The target, a DUF6922 domain-containing protein from Bacteria, has the sequence: MQPIKFNKKLFWDYEISEDDLKKEDFLIFYISKVLNNGTLKDVLEIPIELIEKYIDRLNLSSRVRKFWEWYLRMR
The binder, a nanobody, starts from the sequence: DVQLVESGGGLVQPGGSLRLSCAASGRTISDYATGWFRQAPGKEREFVVAIILYFAIDDAVSLEGRFTISRDNAKNTVYLQINSLRPEDTAVYYCASPGRPYSIRPYRPEDMKYWGQGTLVTVSS

Predicted complex (target, then binder):
């Protein structure tokens, strides 16, 4: 699996360390932030397999969650 | 004792590709950042890209998607795939790793504690 290009600007208001980047809970937080607030370029960097793996644990806004649950079901 | 050994450099034509390797010992690469830097003749050493477990840290504007970092945990090795090579990519390429965690940013040479010997990439003009 190719690594995700990290967009620090999306986390401007957070202090993020290398230790955080090594944690699964941070990965879930990062994916949630990107899907809620990221640009299309940021979203395209997330492997769909990770979105599918974590969908039930992502903290998504209602509209974003409905879209991704629909997309994952239909593909 | 941490050691990093680069390999895979050589002479290539413009538009070609190369895969550089950084084999590590004395440290598990999944536990630490590993970055690639390069130094062209007469220029300062500059950051290219780093990998930290799930993520790559790069300067997206300058790379134009031509540089892809990856790793093989079983071989304790980090790779740099360079595509669409250009004469300006001619440089000695170094892998490096910090001694301590840093806040996330494009790395500077002074952020790194461990360095490989370097591997030369020459792109014919």
């Amino acid at each position: 699996m190719q690594p995700i290009k990290f967009n620090k600007k999306l986390f401007w208001d957070y202090e993020i360390s290398e230790d955080d980047l090594k944690k699964e809970d941070f990965l879930i937080f990062y994916i949630s932030k990107v899907l809620n607030n990221g640009t299309l370029k940021d979203v395209l960097e997330i492997p769909i397999e990770l979105i599918e793996k974590y969908i039930d644990r992502l903290n998504l806004s209602s509209r974003v969650r409905k879209f991704w649950e629909w997309y994952l079901r239909m593909r | 004792d941490v050691q990093l050994v680069e390999s895979g450099g050589g002479l290539v034509q413009p538009g070609g590709s190369l895969r550089l390797s950084c084999a590590a010992s004395g440290r598990t690469i999944s536990d630490y950042a590993t970055g690639w830097f390069r130094q062209a003749p007469g220029k300062e050493r500059e950051f290219v890209v780093a990998i930290i477990l799930y993520f790559a840290i790069d300067d997206a504007v300058s790379l134009e998607g031509r540089f892809t970092i990856s790793r093989d945990n079983a071989k304790n090795t980090v790779y740099l795939q360079i595509n669409s090579l250009r004469p300006e990519d001619t440089a000695v390429y170094y892998c490096a790793s910090p001694g301590r965690p840093y806040s996330i940013r494009p790395y500077r040479p002074e952020d790194m504690k461990y360095w490989g010997q370097g591997t030369l990439v020459t792109v014919s003009s």

Residues are numbered sequentially along each chain as shown. The effects described here are computed from a structural model; they are likely, but no experiment has verified them, and the same holds for the structures.

The site on the target combines a greasy patch with a charged rim. Ile4 and Phe6, in a loop near the start of the chain, lie close to Leu21, Phe26, Leu27 and Tyr30 from the helices. Around them are Lys5, Lys22 and Lys23, which are positive, and Glu18 and Glu24, which are negative. In the starting design, Phe55 of the binder's CDR2 sits on the greasy patch, while the backbones of Tyr54 and Ala56 pair with the target's loop. CDR3 lies mainly along Glu18, with Ile104 reaching Phe6, Ile16 and Leu21. This design is the first running best.

The first variant carries Tyr54Gln and Arg100His. In CDR2, Tyr54 pairs backbone to backbone with the target's Ile4 and rests its side chain on Leu27; in CDR3, Arg100 only grazes Glu18. After these mutations, the binder is predicted to hold on to the target far more loosely than the running best does. The model offers no reliable placement for either new residue. Glutamine lacks tyrosine's aromatic ring, which may cost cover over Leu27.

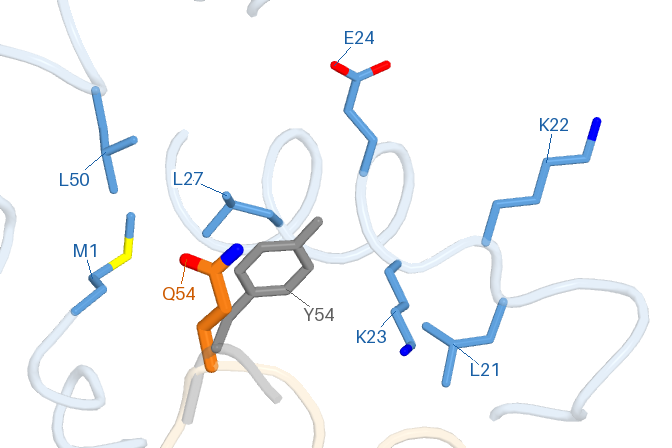
Close-up of Tyr54Gln, with the old side chain in gray, the new one in orange and target residues, including Leu27 and Lys22, in blue. Dashes in these pictures mark polar contacts in a single prediction; some don't hold up in repeat predictions, and the text doesn't count them.

The next variant combines Ile52Pro, Leu53Ile, Phe55His and Ser103Leu. Ile52 covers the target's Glu18, Leu21 and Lys22; Leu53 lies on Lys22; Phe55 fills the patch from Ile4 to Tyr30; Ser103 makes only slight contact with Glu15, Ile16 and Ser17. Swapped into the running best, this set is predicted to impair binding to the target severely. The new contacts cannot be read with confidence. Histidine is more polar than phenylalanine, a likely handicap on so greasy a surface.

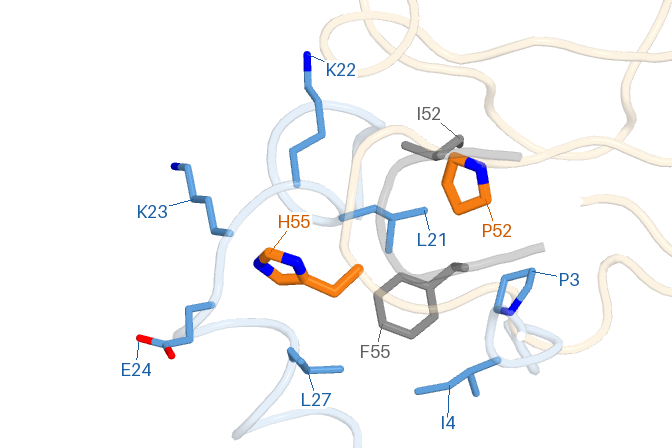
Close-up of Phe55His and Ile52Pro laid onto the earlier design's pose, with target residues including Ile4, Leu21 and Leu27.

Ile51Thr, Ala56Met, Asp58Tyr and Ile104Leu come together in the following variant. Ile51 and Ala56 both touch the target's Pro3, and the backbone of Ala56 pairs with Ile4 and Phe6. Asp58 skims Lys5, and Ile104 packs against Phe6, Ile16, Ser17, Glu18 and Leu21 while its backbone pairs with Ile16. The combination is predicted to weaken affinity for the target by a large margin. No dependable interface emerges, but threonine is more polar than isoleucine and may suit Pro3 less well.

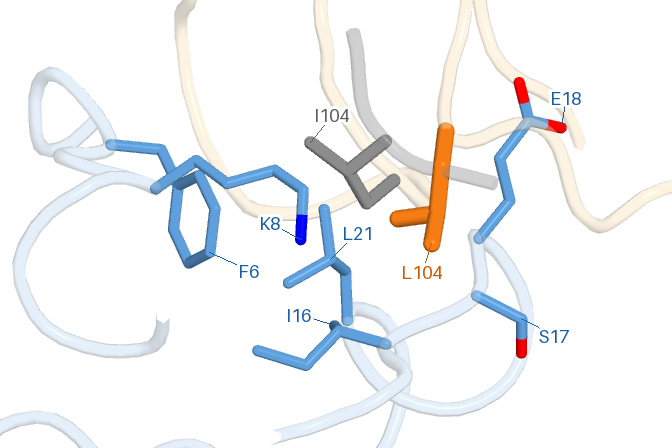
Close-up of Ile104Leu laid onto the earlier design's pose, with target residues including Phe6, Ile16 and Leu21.

Another variant brings Tyr54Gly, Pro98Thr, Ile104Leu and Arg105Asn. Tyr54 and Ile104 have the contacts already described; Pro98 lightly touches the target's Glu18, and Arg105 has no lasting contact. After these mutations, the binder is expected to hold the target much more loosely than the running best does. The modelled pose is too uncertain to trace the new contacts. Glycine has no side chain to lay on Leu27, which probably contributes.

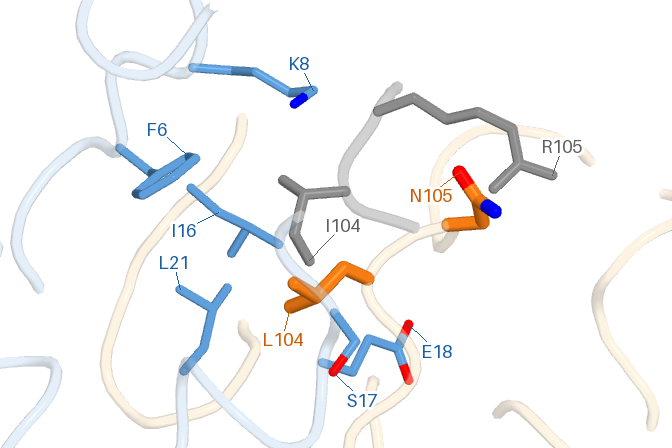
Close-up of Ile104Leu and Arg105Asn laid onto the earlier design's pose, with target residues including Phe6, Glu18 and Leu21.

Ala33Phe and Tyr54Phe form the next pair. Ala33, in CDR1, just meets the target's Glu18, while Tyr54 keeps its place on Leu27 and its backbone pairing with Ile4. Swapped into the running best, the pair is predicted to impair binding, though less drastically than the variants so far. Neither residue can be placed reliably. Phenylalanine keeps the ring at position 54 but loses the polar hydroxyl, which may matter; the bulk added at position 33 is an equally open explanation.

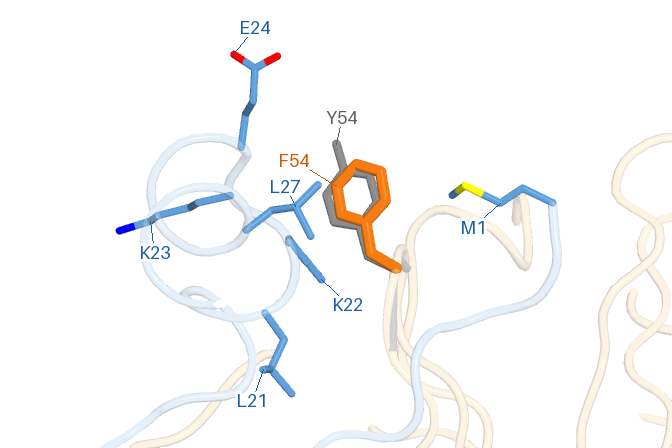
Close-up of Tyr54Phe, with target residues including Met1, Lys22 and Leu27.

A further variant carries Asp58Pro, Pro98Asp, Ile104Leu and Tyr107Met. Asp58 lies near the target's Lys5, Pro98 near Glu18, and Ile104 on its greasy contacts; Tyr107 hydrogen-bonds to Glu18 and packs against it. The set is predicted to weaken affinity for the target, again by less than the heaviest losses. Its contacts remain unresolved. Removing the negative charge of Asp58 from beside Lys5 is one plausible cost.

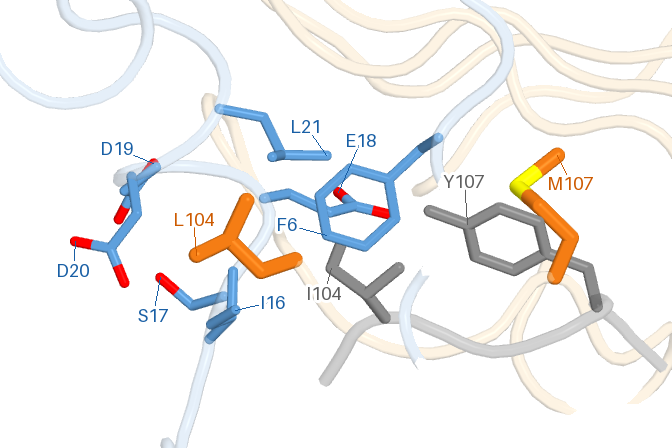
Close-up of Ile104Leu and Tyr107Met laid onto the earlier design's pose, with target residues including Phe6, Glu18 and Leu21.

The next variant joins Ala56Tyr, Pro98Glu, Pro101Val and Ile104Leu. Pro101 packs against the target's Asp19; the other three positions have the contacts given above. After these mutations, the binder is predicted to hold on to the target more tightly than the running best does, so all four are carried forward. Tyr56 spreads over Pro3, Ile4 and Lys5 and keeps its backbone pairing. Val101 moves to Glu18, with a backbone hydrogen bond, while Leu104 narrows its reach to Phe6 and Leu21. Arg100 gains a salt bridge with Asp19, though it also sits near Lys22, and the backbone bonds of Asp31 to Lys22 and Tyr102 to Glu18 disappear. The opposite charges of Arg100 and Asp19 may help, but the share of each mutation is unknown.

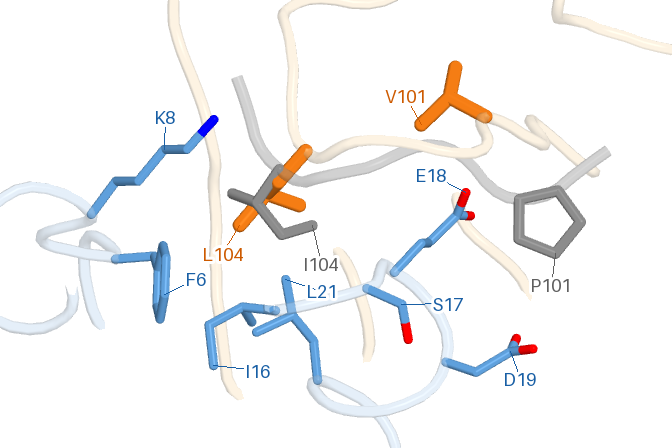
Close-up of Ile104Leu and Pro101Val, with target residues including Phe6, Glu18, Asp19 and Leu21.

On this new background, Ile52Trp is paired with Tyr56Lys. Ile52 still covers the target's Glu18, Leu21 and Lys22, and Tyr56 lies over Pro3, Ile4 and Lys5. Swapped into the running best, the pair is predicted to impair binding to the target greatly. The model settles on no trustworthy contacts. Lysine would bring a positive charge towards the target's own Lys5, a likely source of repulsion.

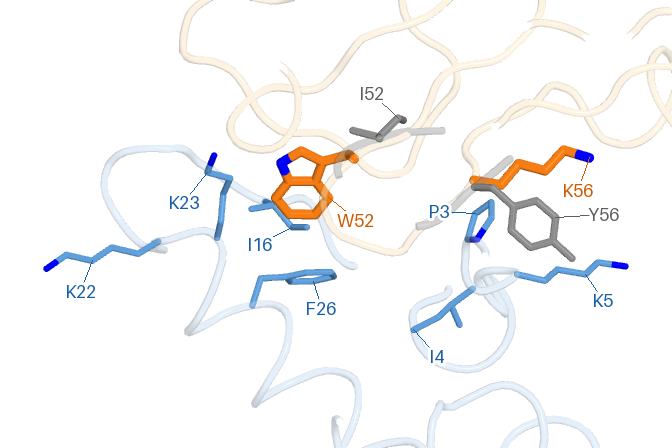
Close-up of Tyr56Lys and Ile52Trp, with target residues including Pro3, Ile4, Lys5 and Lys22.

Tyr54Leu and Tyr56Asn are tried together next. Tyr54 rests on the target's Leu27 and pairs with Ile4, beside Tyr56 on the same loop. The pair is predicted to weaken affinity for the target by a wide margin, and its interface is poorly defined. Leucine is greasy enough for Leu27 but has neither the ring nor the hydroxyl of tyrosine, which may explain part of the loss.

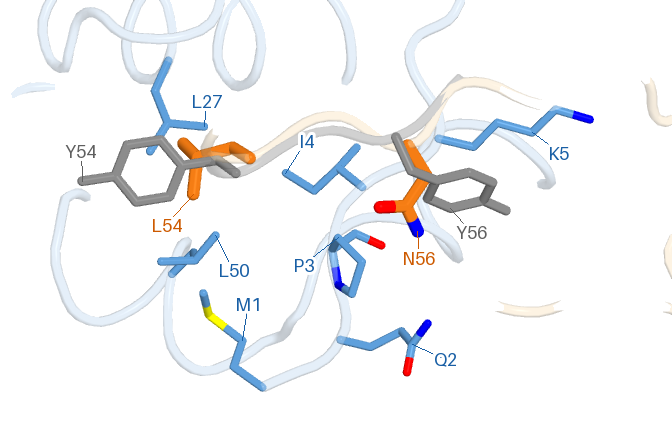
Close-up of Tyr54Leu and Tyr56Asn laid onto the earlier design's pose, with target residues including Pro3, Ile4, Lys5 and Leu27.

The next variant has Leu53Gly and Asp111Gln. Leu53 packs on the target's Lys22, whereas Asp111 has no steady contact. After these mutations, the binder is predicted to grip the target more tightly than the running best does, and both are carried forward. Gly53 merely brushes Leu21 and Lys22, yet Tyr54 now reaches Met1 and pairs backbone to backbone with Leu21, and the backbone bond of Asp31 to Lys22 returns. In exchange, Arg100 loses Asp19 and Val101 loses its backbone bond to Glu18. Small glycine may leave Tyr54 more room to settle.

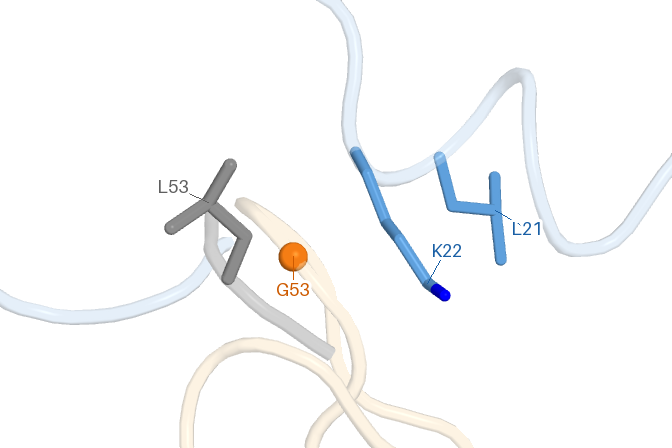
Close-up of Leu53Gly, with target residues Leu21 and Lys22.

Gly53Leu and Phe55Tyr make up the following variant. Gly53 has only its faint contacts with the target's Leu21 and Lys22, and Phe55 still spans Ile4, Phe6, Leu21, Phe26, Leu27 and Tyr30. Swapped into the running best, the pair is predicted to impair binding to the target heavily. Leu53 returns to Lys22, and Tyr55 keeps most of the patch but not Ile4. Leu104 gains Leu21, while Tyr54 loses its backbone pairing with Leu21 and its packing on Lys22 and Lys23. Tyrosine's hydroxyl adds polarity in a greasy place, and bulk at position 53 may disturb Tyr54.

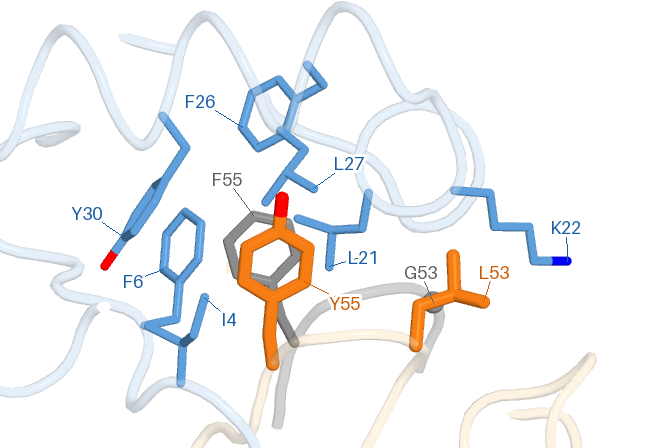
Close-up of Phe55Tyr and Gly53Leu, with target residues including Ile4, Leu21, Phe26 and Tyr30.

Gly53Asp now accompanies Tyr56His. Gly53 lies close to the target's Leu21 and Lys22, and Tyr56 covers Pro3, Ile4 and Lys5. The pair is predicted to weaken affinity for the target very markedly. Aspartate is opposite in charge to Lys22, so simple attraction does not account for the result, and the uncertain pose offers no explanation. Losing the small glycine is one candidate.

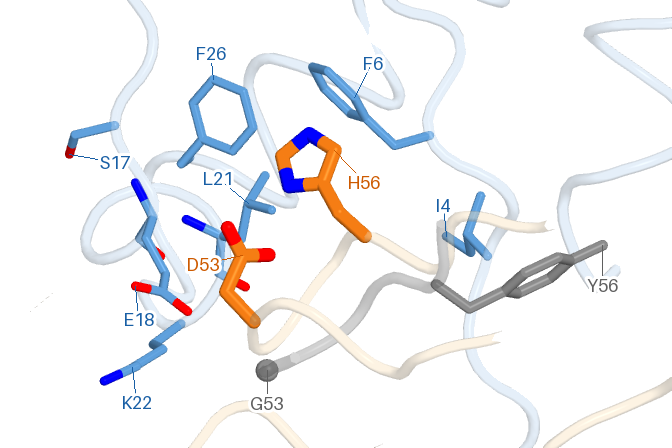
Close-up of Tyr56His and Gly53Asp laid onto the earlier design's pose, with target residues including Ile4, Leu21 and Lys22.

The next variant holds Phe55Ser and Leu104Phe. Phe55 occupies the greasy patch, and Leu104 now packs on the target's Phe6, Lys8 and Ile16. After these mutations, the binder is predicted to hold the target far more loosely than the running best does, with no contacts that can be relied on. Serine is small and polar, so it probably leaves much of the patch uncovered.

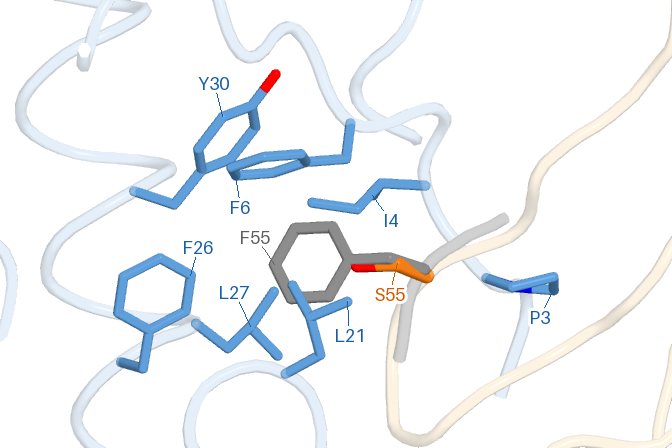
Close-up of Phe55Ser, with target residues including Ile4, Phe6, Leu21, Phe26 and Leu27.

Phe55Ser appears again, this time with Ile52Leu, Gly99Tyr and Leu104Met. Ile52 and Leu104 keep the target contacts already described, and Gly99 barely reaches Glu18. Swapped into the running best, the set is predicted to impair binding to the target strongly. The interface is again unresolved, and the small, polar serine offers the same likely reason, although three other mutations accompany it.

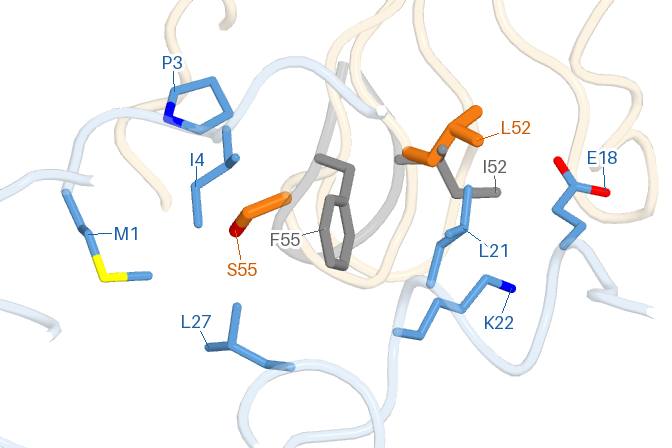
Close-up of Phe55Ser and Ile52Leu laid onto the earlier design's pose, with target residues including Ile4, Leu21 and Leu27.

Ala33Ser, Gly53Leu, Tyr56Ala and Val101Pro follow. Ala33 and Val101 both face the target's Glu18, the first only loosely; Gly53 and Tyr56 sit as before. The set is predicted to weaken affinity for the target substantially. Ser33 does gain a hydrogen bond to Glu18, Pro101 stays on that residue, and Leu104 adds Leu21. Ala56 keeps Pro3 and its backbone pairing but gives up packing on Ile4 and Lys5. Asp31 loses its bond to Lys22, and Tyr54 loses Leu21 and Lys22. Since Tyr54 also lost these contacts in the earlier variant with Leu53, leucine's bulk is a reasonable suspect.

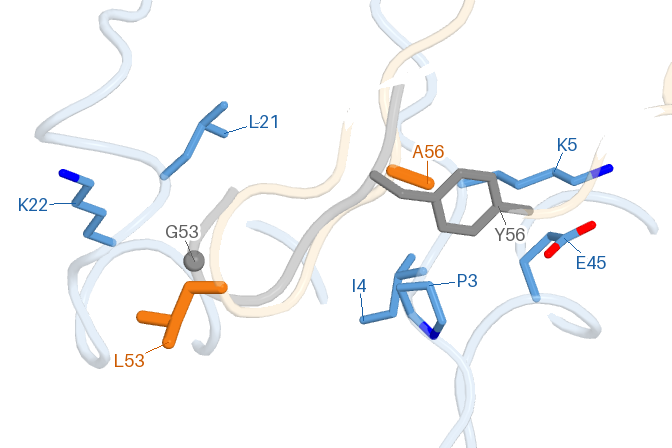
Close-up of Tyr56Ala and Gly53Leu, with target residues including Pro3, Ile4, Lys5 and Lys22.

The next variant pairs Tyr56Ser with Tyr107Asp. Tyr56 lies on the target's Pro3, Ile4 and Lys5, and Tyr107 by now makes only marginal contact with Glu18. After these mutations, the binder is predicted to hold on to the target more tightly than the running best does, and both are carried forward. Ser56 retains Pro3 and the backbone pairing with Ile4 and Phe6, while Asp107 has no steady contact. Leu104 shifts from Phe6 and Ile16 to Glu18. Glu98 forms a salt bridge with Lys22, whose opposite charge may outweigh the nearness of Glu18.

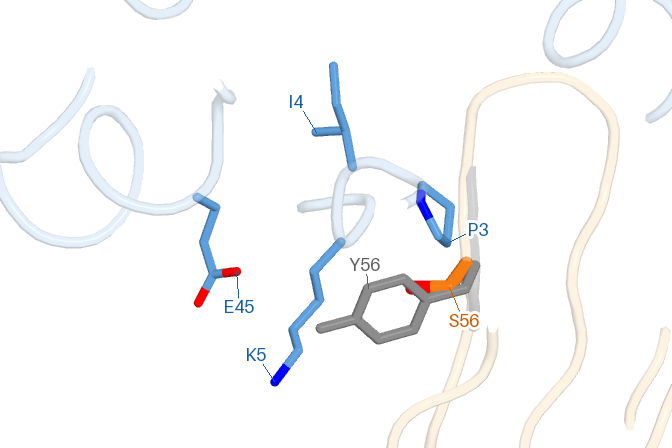
Close-up of Tyr56Ser, with target residues including Pro3, Ile4 and Lys5.

Tyr54His and Phe55Ile are then introduced together. Tyr54 touches the target's Met1, Lys22, Lys23, Glu24 and Leu27 and pairs with Ile4 and Leu21; Phe55 fills the neighbouring patch. Swapped into the running best, the pair is predicted to impair binding to the target profoundly, and the model cannot fix its contacts. Isoleucine is greasy but has no aromatic ring, which may make it a poorer match for the patch.

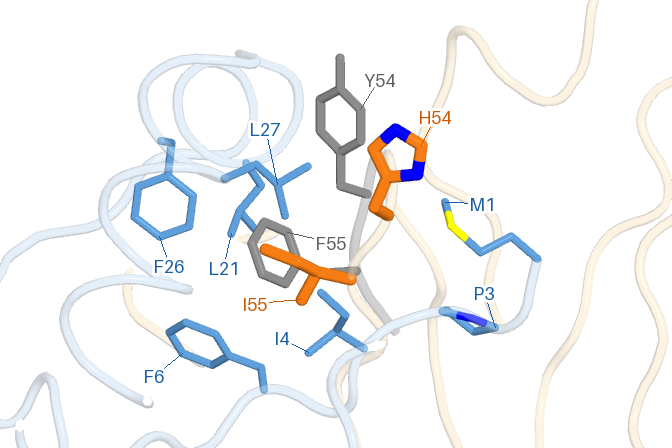
Close-up of Tyr54His and Phe55Ile, with target residues including Met1, Ile4, Leu21 and Leu27.

Asp31Glu, Ile52Met, Phe55Leu and Ser56Val form another variant. The backbone of Asp31 bonds to the target's Lys22, Ile52 covers Glu18, Leu21 and Lys22, Phe55 fills the patch, and Ser56 joins Pro3 to the backbone pairing with Ile4 and Phe6. The set is predicted to weaken affinity for the target by a large amount, without a clear new interface. Leucine, like isoleucine, lacks phenylalanine's ring, though the other mutations may share the blame.

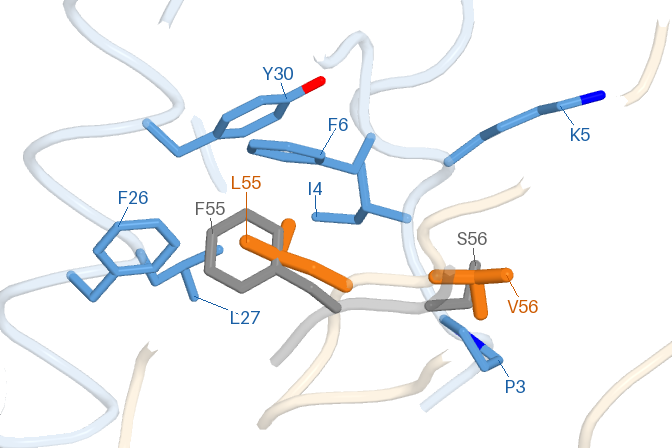
Close-up of Phe55Leu and Ser56Val, with target residues including Pro3, Ile4, Phe26 and Leu27.

The overall best is therefore the variant that introduced Tyr56Ser and Tyr107Asp. It differs from the start by Leu53Gly, Ala56Ser, Pro98Glu, Pro101Val, Ile104Leu, Tyr107Asp and Asp111Gln, and is predicted to bind far better than the starting design. Its sequence is: DVQLVESGGGLVQPGGSLRLSCAASGRTISDYATGWFRQAPGKEREFVVAIIGYFSIDDAVSLEGRFTISRDNAKNTVYLQINSLRPEDTAVYYCASEGRVYSLRPDRPEQMKYWGQGTLVTVSS

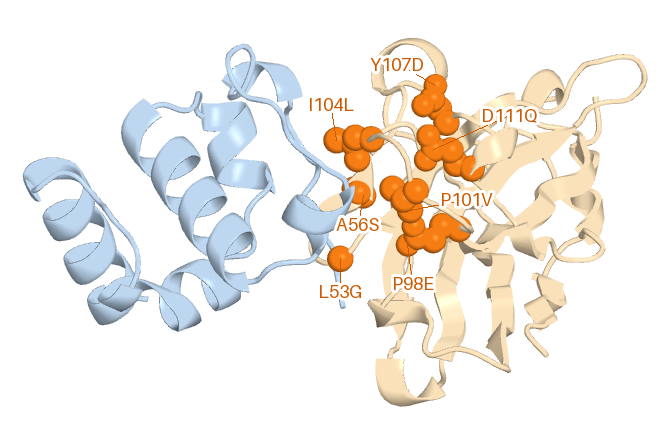
The whole final complex, with the target in pale blue, the binder in pale orange and the side chains that differ from the start as orange spheres.

The predictions favor a binder whose CDR2 carries most of the interface. Position 55 wants phenylalanine: histidine, tyrosine, serine, isoleucine and leucine all appear only in losing variants, which points to a side chain both aromatic and greasy. Position 54 wants tyrosine, since no replacement tried there accompanies a gain. Ile52 is best kept over Leu21 and its charged neighbours, and glycine at position 53 seems to give Tyr54 room. Position 56 matters chiefly for its backbone pairing with Ile4 and Phe6; its side chain may be tyrosine or serine, while lysine beside Lys5 is best avoided.

At the rim, acidic side chains suit the target's lysines: in the final model, Asp58 bridges to Lys5 and Glu98 to Lys22. In CDR3, valine at position 101 and leucine at position 104 belong to the best design, but Ile104Leu also occurs in losing sets, so its own value is unsettled. Because every variant combines mutations, these preferences remain inferences, firmest where several different replacements at one position all fare worse.